The target is alkylhydroperoxidase from Rhodobacterales.

Target sequence: MSADEPEHSSAHTDVRPPLDGTSLDEAAVHARLGAIFPDGVPNIYRMMLRNPRVMAGLVAMKEYLAGGELTETERCLVALEVANYCECSYCIVALSHYSVHDLGVPDAVVDAAAKGELPGEARLDLVVGATRALLASRGKLGRAELASYQDRGLSFAQILEIIGVIGEYTVATFSANLDRTRIDPEYRLG

Starting minibinder sequence: MRRRNSARRREARRLLIAFFEESGYSPARIEFLMKAADRFYDRNGDRFASAEEFKRAFLRAMFFI

Computed backbone of the complex, before any changes:
């Protein structure tokens, strides 16, 4: 355990919540999330709090990816591609909502992505195309195909970030699909 | 009357640091996340009328993106 994090010497790792802290008090966690989401805590988070370890892992992944080289718009388009691949209507609607309102992504770009279409802008099309190729091949890109993406400006590190978002949104989409999570009223257009 | 992005940026940073500290984040984790917030501000800061609006948008983007 590093000096940056309190630690008792034990066999357990940092991934386990502290036993002497509040077990994840759902009410307190909901109140904190309410400060982030003043229109209401997203239904997917309300559902996922039923397993705090999975949720904590997902949040940690999102935090590290937010510090990466892909822009938030690029990560959002990767996530939308995964949501289409996994047929998750909840994730498509939620991602579309935040893309427009928080990122200012043009409606036409979001609408295209939500339908599984290319955005029509060279860099974004490259990111979405690489995502499709990774999903379809389960990561088994041919050497020439991988080199082509890199030659067009998508570095190997950025491709690993795309894979990170794929993993993150597999957790989110599978969870929402399993629960049949209801779409939050705030996410409906118009 | 203040319309400068730098004043709004400083206030947004203070609000986010306070939020992370209240949430129990370590100083090293906060430093890491504040670099992400700075990049988000560079790309999107002009879209927000207030530091509070920026804070909420960044936190929402982080949790959904």
């Amino acid at each position: 355990m590093s000096a940056d994090e309190p630690e008792h010497s034990s066999a357990h790792t940092d991934v386990r919540p502290p036993l002497d802290g509040t077990s994840l008090d759902e009410a307190a966690v909901h109140a904190r999330l309410g400060a982030i989401f003043p229109d209401g805590v997203p239904n997917i988070y309300r559902m996922m709090l039923r397993n705090p370890r999975v949720m904590a892992g997902l949040v940690a992944m999102k935090e590290y990816l937010a510090g990466g080289e892909l822009t938030e718009t690029e990560r959002c388009l990767v996530a939308l591609e995964v949501a289409n691949y996994c047929e998750c209507s909840y994730c498509i609607v939620a991602l579309s909502h935040y893309s427009v309102h928080d990122l200012g992504v043009p409606d036409a770009v979001v609408d295209a992505a939500a339908k599984g279409e290319l955005p029509g802008e060279a860099r974004l099309d490259l990111v979405v195309g690489a995502t499709r190729a990774l999903l379809a091949s389960r990561g088994k890109l041919g050497r020439a195909e991988l080199a082509s993406y890199q030659d067009r400006g998508l570095s190997f590190a950025q491709i690993l970030e795309i894979i990170g978002v794929i993993g993150e949104y597999t957790v989110a989409t599978f969870s929402a699909n399993l629960d049949r999570t209801r779409i939050d009223p705030e996410y409906r257009l118009g | 009357m203040r319309r400068r992005n730098s004043a709004r940026r400083r206030e947004a940073r203070r609000l986010l640091i306070a939020f992370f500290e209240e949430s129990g984040y370590s100083p090293a984790r906060i430093e890491f996340l504040m670099k992400a917030a700075d990049r988000f501000y560079d790309r999107n800061g002009d879209r927000f009328a207030s530091a509070e609006e920026f804070k909420r948008a960044f936190l929402r983007a982080m949790f959904f993106i």

Every structure and binding effect described here is predicted by computation, and none has been measured in the laboratory.

## Round 1: F63N and F64M

The pair F63N and F64M appears severely detrimental to predicted binding. In the starting design, binder Phe63 lies against target Ile36, Phe37 and Val59, while binder Phe64 sits among target residues including Phe37, Tyr45 and Tyr98. The variant cannot be placed reliably. A small polar amide at position 63 probably suits these hydrophobic surroundings poorly, though either replacement may contribute. The starting design remains the template, the best design so far and the basis of the next round.

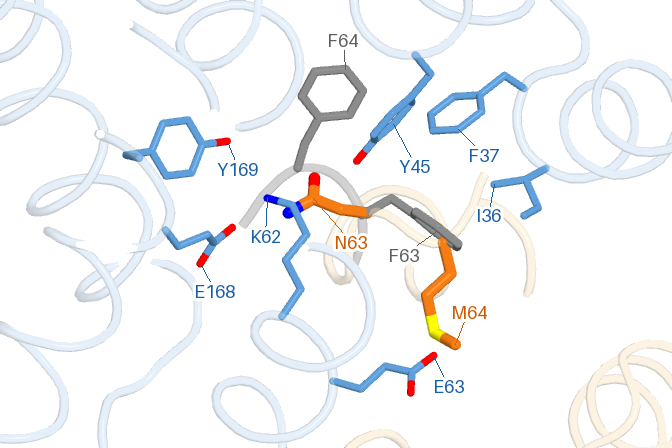
F63N and F64M laid onto the template's pose, with old side chains gray, new ones orange, and target residues, including Ile36, Phe37 and Tyr45, blue. These views use one predicted model apiece and draw its polar contacts as dashes; the description keeps to bonds found in a majority of the models.

## Round 2: F63Y and I65T

With F63Y and I65T, predicted binding improves. Binder Tyr63 keeps the phenylalanine's hydrophobic partners and its backbone hydrogen bonds to target Tyr45 and Lys62. Binder Ile65 touches target Arg75, Cys76 and Leu103, whereas the smaller Thr65 retains only Cys76. Farther away, binder Ser26 and Arg29 gain hydrogen bonds to target Asp20. The local contacts do not explain the improvement. Both replacements enter the template.

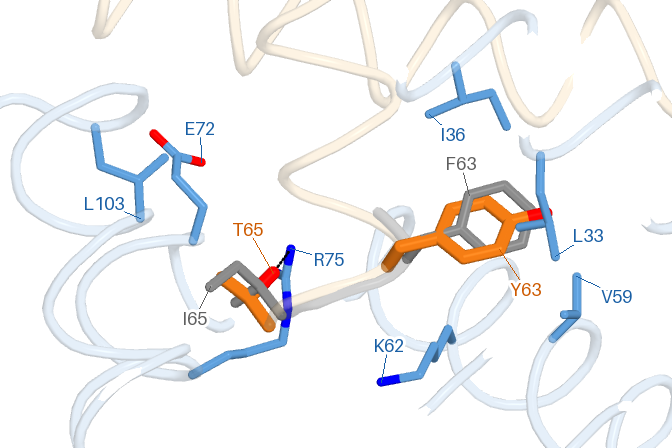
F63Y and I65T near target Ile36, Val59, Lys62, Arg75 and Leu103.

## Round 3: F32R and R43S

By the model's reckoning, the F32R and R43S variant is a far weaker binder than the template. Binder Arg32 still meets target Tyr64 but loses the phenylalanine's contact with Gly67. Binder Arg43 rests on target Thr71 and forms a salt bridge with Glu72, whereas serine makes no lasting contact. The hydrogen bond from binder Asn44 to that glutamate also disappears. Serine is probably too short to reach this acidic site, although its effect cannot be separated from that of F32R.

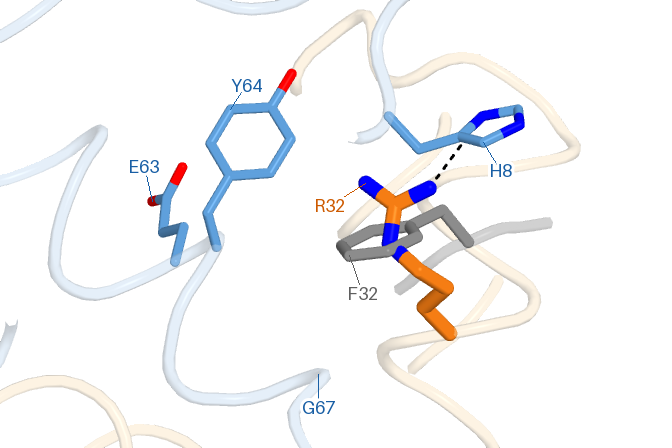
F32R beside target Glu63, Tyr64 and Gly67.

## Round 4: S23F and M62V

Within the binder, the S23F and M62V replacements increase its predicted affinity for the target. Binder Ser23 only grazes the target, but Phe23 lies along target Ala31, Arg32 and Ala35. Alanines leave room on a helix surface for a broad ring, which may explain the gain. Binder Val62 keeps the methionine's contact with target Glu63 and trades Ala66 for Lys62. The credit belongs to the pair, and both are carried forward.

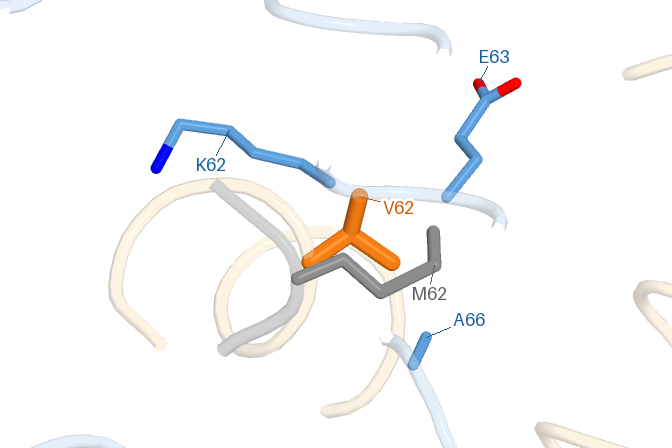
M62V against target Lys62, Glu63 and Ala66.

## Round 5: F32N and F64L

According to the prediction, the F32N and F64L variant binds the target about as well as the template. Binder Asn32 stays against target Tyr64 and adds a hydrogen bond to the backbone of target Glu63. Binder Leu64 keeps target Phe37 and Tyr98 as partners, but loses Tyr187 and the backbone hydrogen bond to Tyr169. Neither binder ring seems indispensable, though a gain at one position could mask a loss at the other. The template is unchanged.

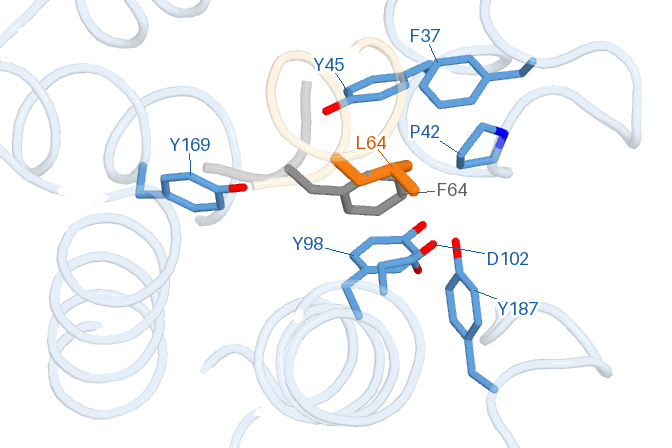
F64L among target Phe37, Tyr98, Tyr169 and Tyr187.

## Round 6: Y25H and T65E

The Y25H and T65E form of the binder is expected to grip the target less tightly. Binder His25 preserves the hydrogen bond to target Glu63 but lacks the tyrosine's close fit against Gly21, Arg32 and Glu63. Binder Glu65 forms a salt bridge with target Arg75, where threonine offers a hydrogen bond in the template. That pairing looks favorable, so the cost may lie in the lost tyrosine surface or in shielding a carboxylate from water.

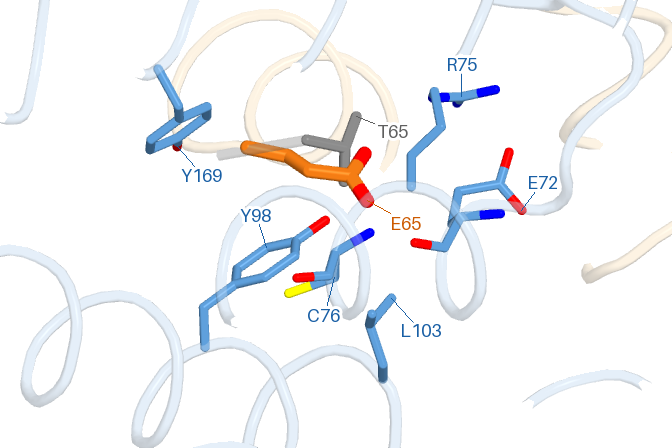
T65E near target Glu72, Arg75, Cys76 and Tyr98.

## Round 7: R47P and R60H

Together, R47P and R60H appear highly detrimental to modelled binding. In the template, binder Arg47 hydrogen-bonds to the backbone of target Asp102 and Leu103, and binder Arg60 forms a salt bridge with Asp102. No dependable arrangement emerges for the variant. Proline may distort the binder's second helix, and histidine, shorter and mostly uncharged, is unlikely to sustain the salt bridge.

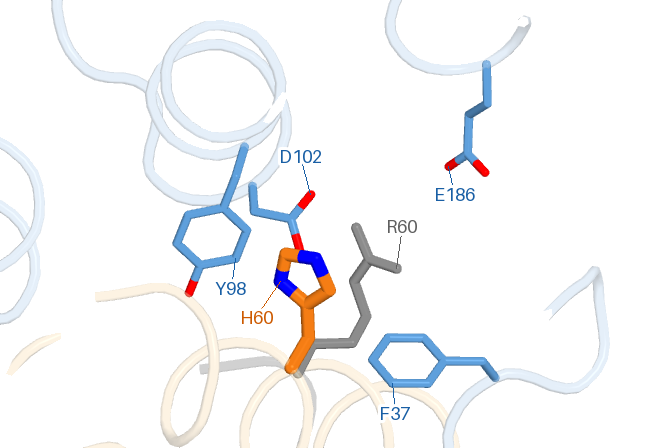
R60H laid onto the template's pose, near target Phe37, Tyr98 and Asp102.

## Round 8: F23Y and R60E

With F23Y and R60E, computed binding weakens sharply. The variant's position on the target is uncertain, so only the old contacts offer clues. Binder Glu60 would face target Asp102 with a like charge, turning attraction into repulsion. Binder Tyr23 would bring a hydroxyl to the patch around target Ala31 and Ala35. Charge reversal seems the likelier cause and agrees with the previous round, but it is not tested alone.

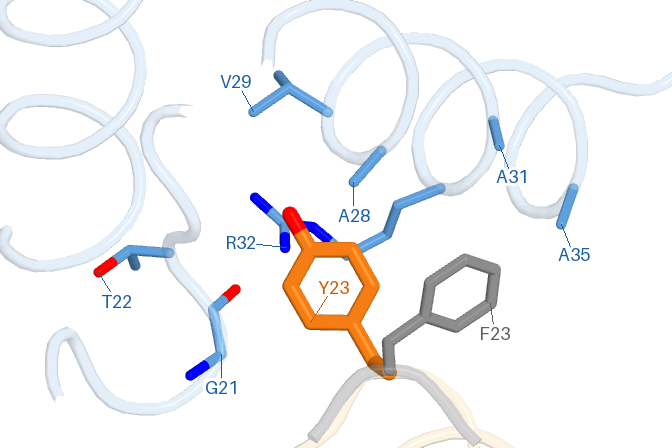
F23Y laid onto the template's pose, beside target Ala31, Arg32 and Ala35.

## Round 9: Y25N and N44I

The model rates the Y25N and N44I variant a much weaker binder than the template. Binder Asn25 scarcely reaches target Glu63, giving up the tyrosine's hydrogen bond as well as its contacts with Gly21 and Arg32. Binder Ile44 touches target Leu103 but cannot reproduce the asparagine's hydrogen bond to target Glu72. Each replacement deprives a target glutamate of a partner, a plausible source of the loss.

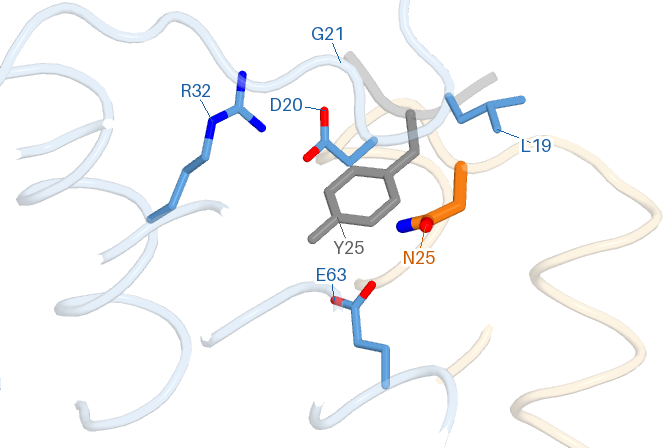
Y25N near target Gly21, Arg32 and Glu63.

## Round 10: Y25H and R43K

The Y25H and R43K replacements decrease the binder's expected affinity for the target. Binder His25 hydrogen-bonds to target Arg32 and Glu63, yet again lacks the tyrosine's packing. Binder Lys43 keeps its positive charge but only brushes target Thr71 and Glu72, losing the salt bridge and the hydrogen bonds to the backbone of Gly68 and Leu70. Charge alone seems insufficient to replace the reach and branched donor group of arginine.

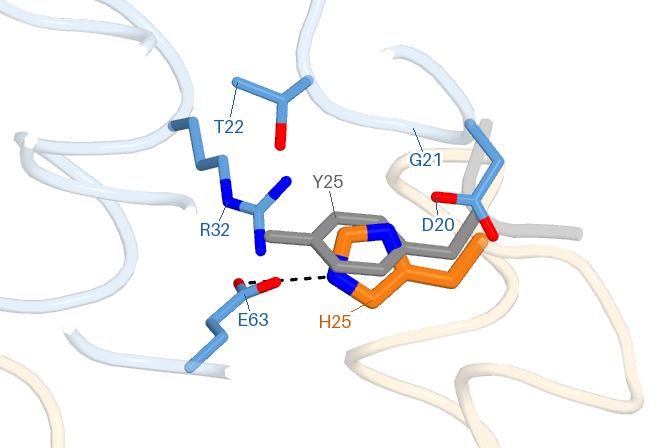
Y25H with target Gly21, Arg32 and Glu63.

## Round 11: R43A and T65V

According to the prediction, the R43A and T65V variant binds the target worse than the template. Binder Ala43 has no persistent contact, so the salt bridge to target Glu72 is gone. Binder Val65, similar in shape to threonine, stays against target Cys76 and Tyr98 but has no hydroxyl to bond with Arg75. New contacts elsewhere, such as binder Phe40 against target Leu103, apparently do not repay these polar losses.

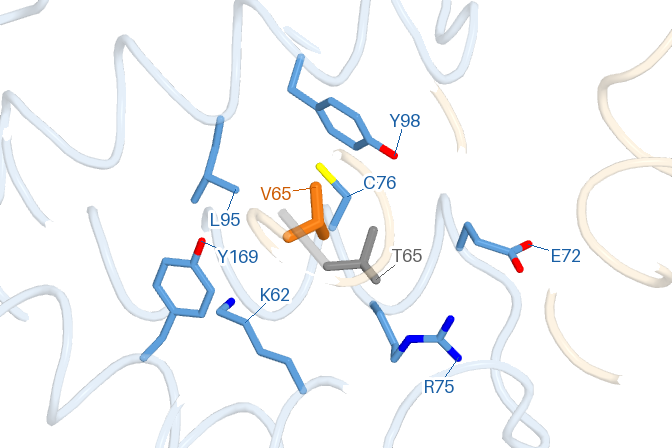
T65V among target Glu72, Arg75, Cys76 and Tyr98.

## Round 12: F32K and R47W

The F32K and R47W form of the binder is predicted to grip the target far less tightly. Binder Lys32 lets go of target Tyr64 and finds no stable partner. Binder Trp47 only skims target Leu103 and makes none of the arginine's hydrogen bonds to the target backbone. As in round 3, a positive charge at binder position 32 accompanies a large loss, though the bulky indole may also fit poorly.

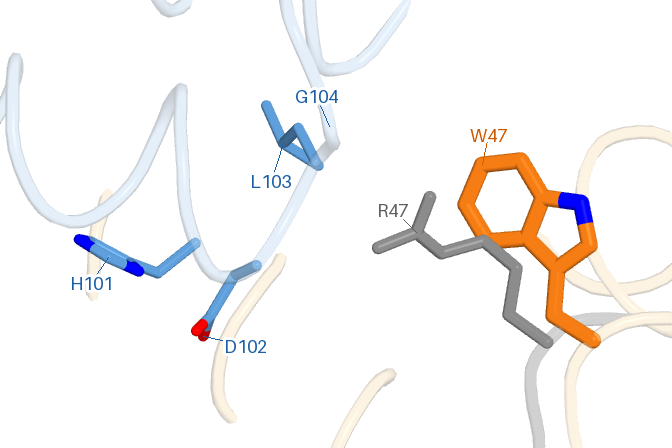
R47W beside target His101, Asp102, Leu103 and Gly104.

## Round 13: R47M and Y63M

The combination of R47M and Y63M appears beneficial to predicted binding. Binder Met47 stays against target Leu103 without the arginine's hydrogen bonds, which suggests that these are dispensable. Binder Met63 keeps target Ile36, Phe37, Tyr45 and Val59 as neighbors, exchanges Leu33 for Lys62, and preserves its backbone hydrogen bonds. A flexible nonpolar chain may settle into this pocket more easily than a rigid ring, but either methionine could supply the gain. Both join the template.

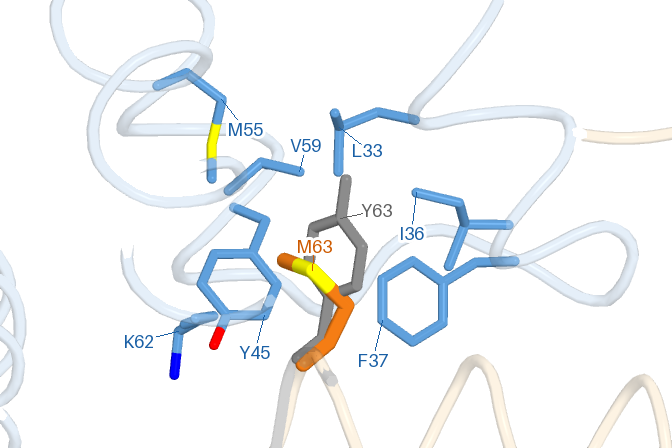
Y63M among target Ile36, Phe37, Tyr45, Val59 and Lys62.

## Round 14: R29E and L59F

With R29E and L59F, modelled binding weakens greatly. Binder Arg29 forms salt bridges with target Asp20 and Glu63 in the template, and binder Leu59 leans on target Ile36. The variant yields no trustworthy complex. A glutamate between those carboxylates would probably be repelled, and the larger ring at binder position 59 might add crowding.

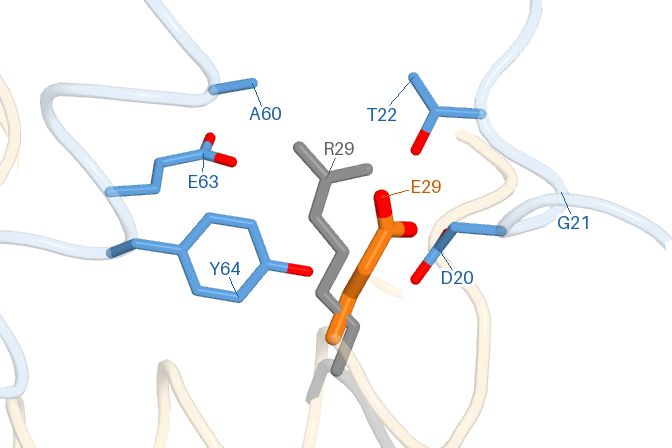
R29E laid onto the template's pose, near target Asp20 and Glu63.

## Round 15: R43S and M63Y

By the model's reckoning, the R43S and M63Y variant is a much weaker binder than the template. As in round 3, binder Ser43 loses the salt bridge to target Glu72, and binder Asn44 loses its hydrogen bond to the same residue. Binder Tyr63 still meets target Ile36, Phe37 and Val59, and hydrogen-bonds to Glu63 while losing the backbone bond to Lys62. Since tyrosine serves in earlier templates, the serine is the likelier main cause, though the tyrosine may add to the loss.

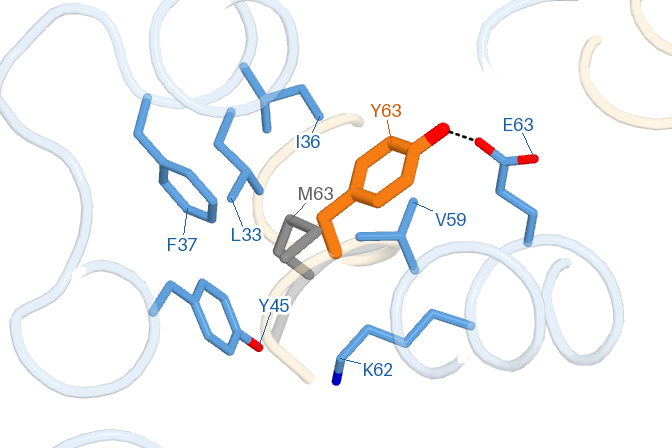
M63Y among target Ile36, Phe37, Val59 and Glu63.

## Round 16: Y25F and R29L

Within the binder, the Y25F and R29L replacements greatly decrease its computed affinity for the target. They remove the hydroxyl that bonds to target Glu63 and the charge that pairs with target Asp20 and Glu63. The binder shifts, bringing its Phe25 against target Met55, Ala56 and Val59, and its Leu29 against target Ala56 and Ala60. The polar groups probably help set the binder's position, a role that the new hydrophobic contacts do not fill.

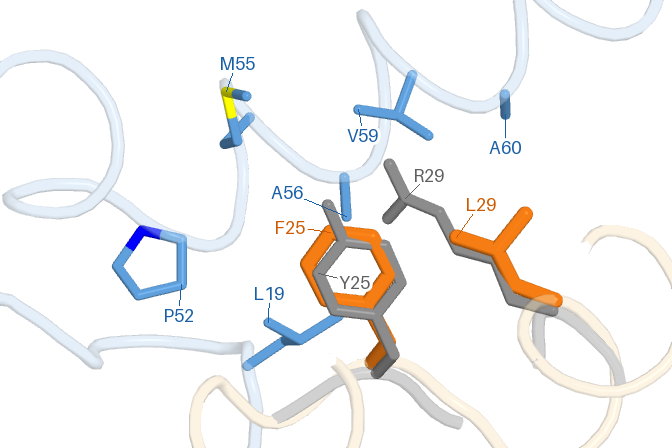
Y25F and R29L, with the old binder laid onto the new pose, near target Met55, Ala56, Val59 and Ala60.

## Round 17: A36H and F40L

The A36H and F40L variant is predicted to bind the target far worse than the template. Binder Ala36 hardly meets the target, whereas His36 lies against target Ala66, Gly67 and Glu72 and hydrogen-bonds to Arg75 and the Ala66 backbone. Binder Leu40 touches target Glu72, as the phenylalanine does. These contacts do not readily explain so large a loss, although the hydrogen bond from binder Asn44 to target Glu72 again disappears. Neither replacement is kept.

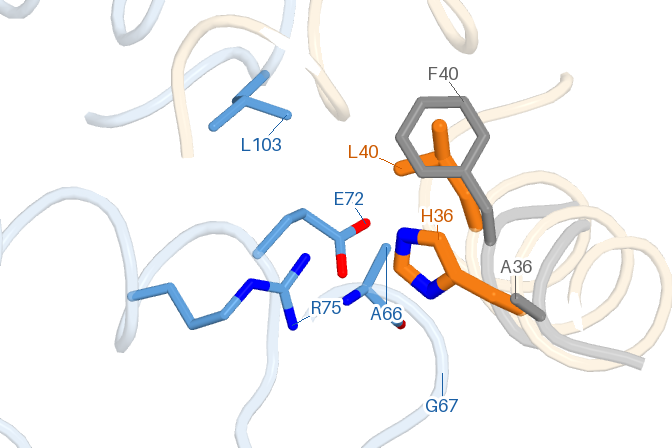
A36H and F40L near target Ala66, Gly67, Glu72 and Arg75.

## The resulting design

The best design overall is the template from round 13, which carries S23F, R47M, M62V, F63M and I65T relative to the start. It is predicted to bind far better than the starting design, with a confidently modelled interface.

Final sequence: MRRRNSARRREARRLLIAFFEEFGYSPARIEFLMKAADRFYDRNGDMFASAEEFKRAFLRAVMFT

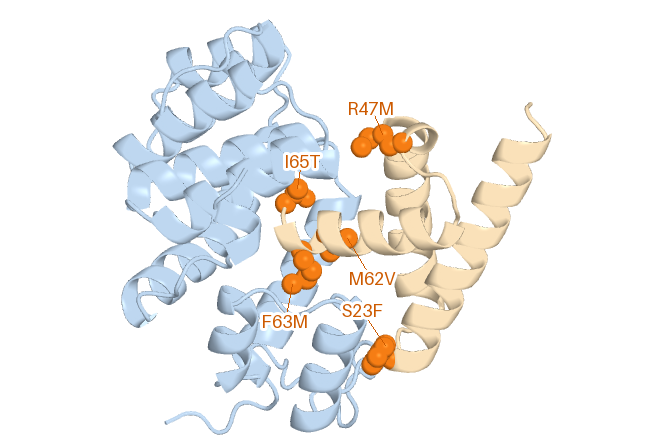
The whole final complex, with the target pale blue, the binder pale orange and the side chains that differ from the start as orange spheres.

The predictions favor nonpolar side chains on the target's hydrophobic patches. Binder position 63 accepts methionine or an aromatic ring against target Ile36, Phe37 and Val59, and binder position 64 takes phenylalanine, or perhaps leucine, against target Phe37 and Tyr98. The best design also places its Phe23 along target Ala31 and Ala35, its Met47 on target Leu103, its Val62 beside target Lys62, and its small polar Thr65 at target Arg75.

They equally favor well-matched partners for the target's acidic residues: binder Arg29 for target Asp20 and Glu63, binder Tyr25, with both ring and hydroxyl, for target Glu63, binder Arg43 and Asn44 for target Glu72, and binder Arg60 for target Asp102.

Because the replacements come in pairs, each single-position preference is an inference. With that limit, the predictions argue against shortening or reversing the charge of those binder arginines, replacing binder Tyr25, putting a positive charge at binder position 32 or a small polar group at 63, and adding contacts at the expense of the hydrogen bonds around target Glu72.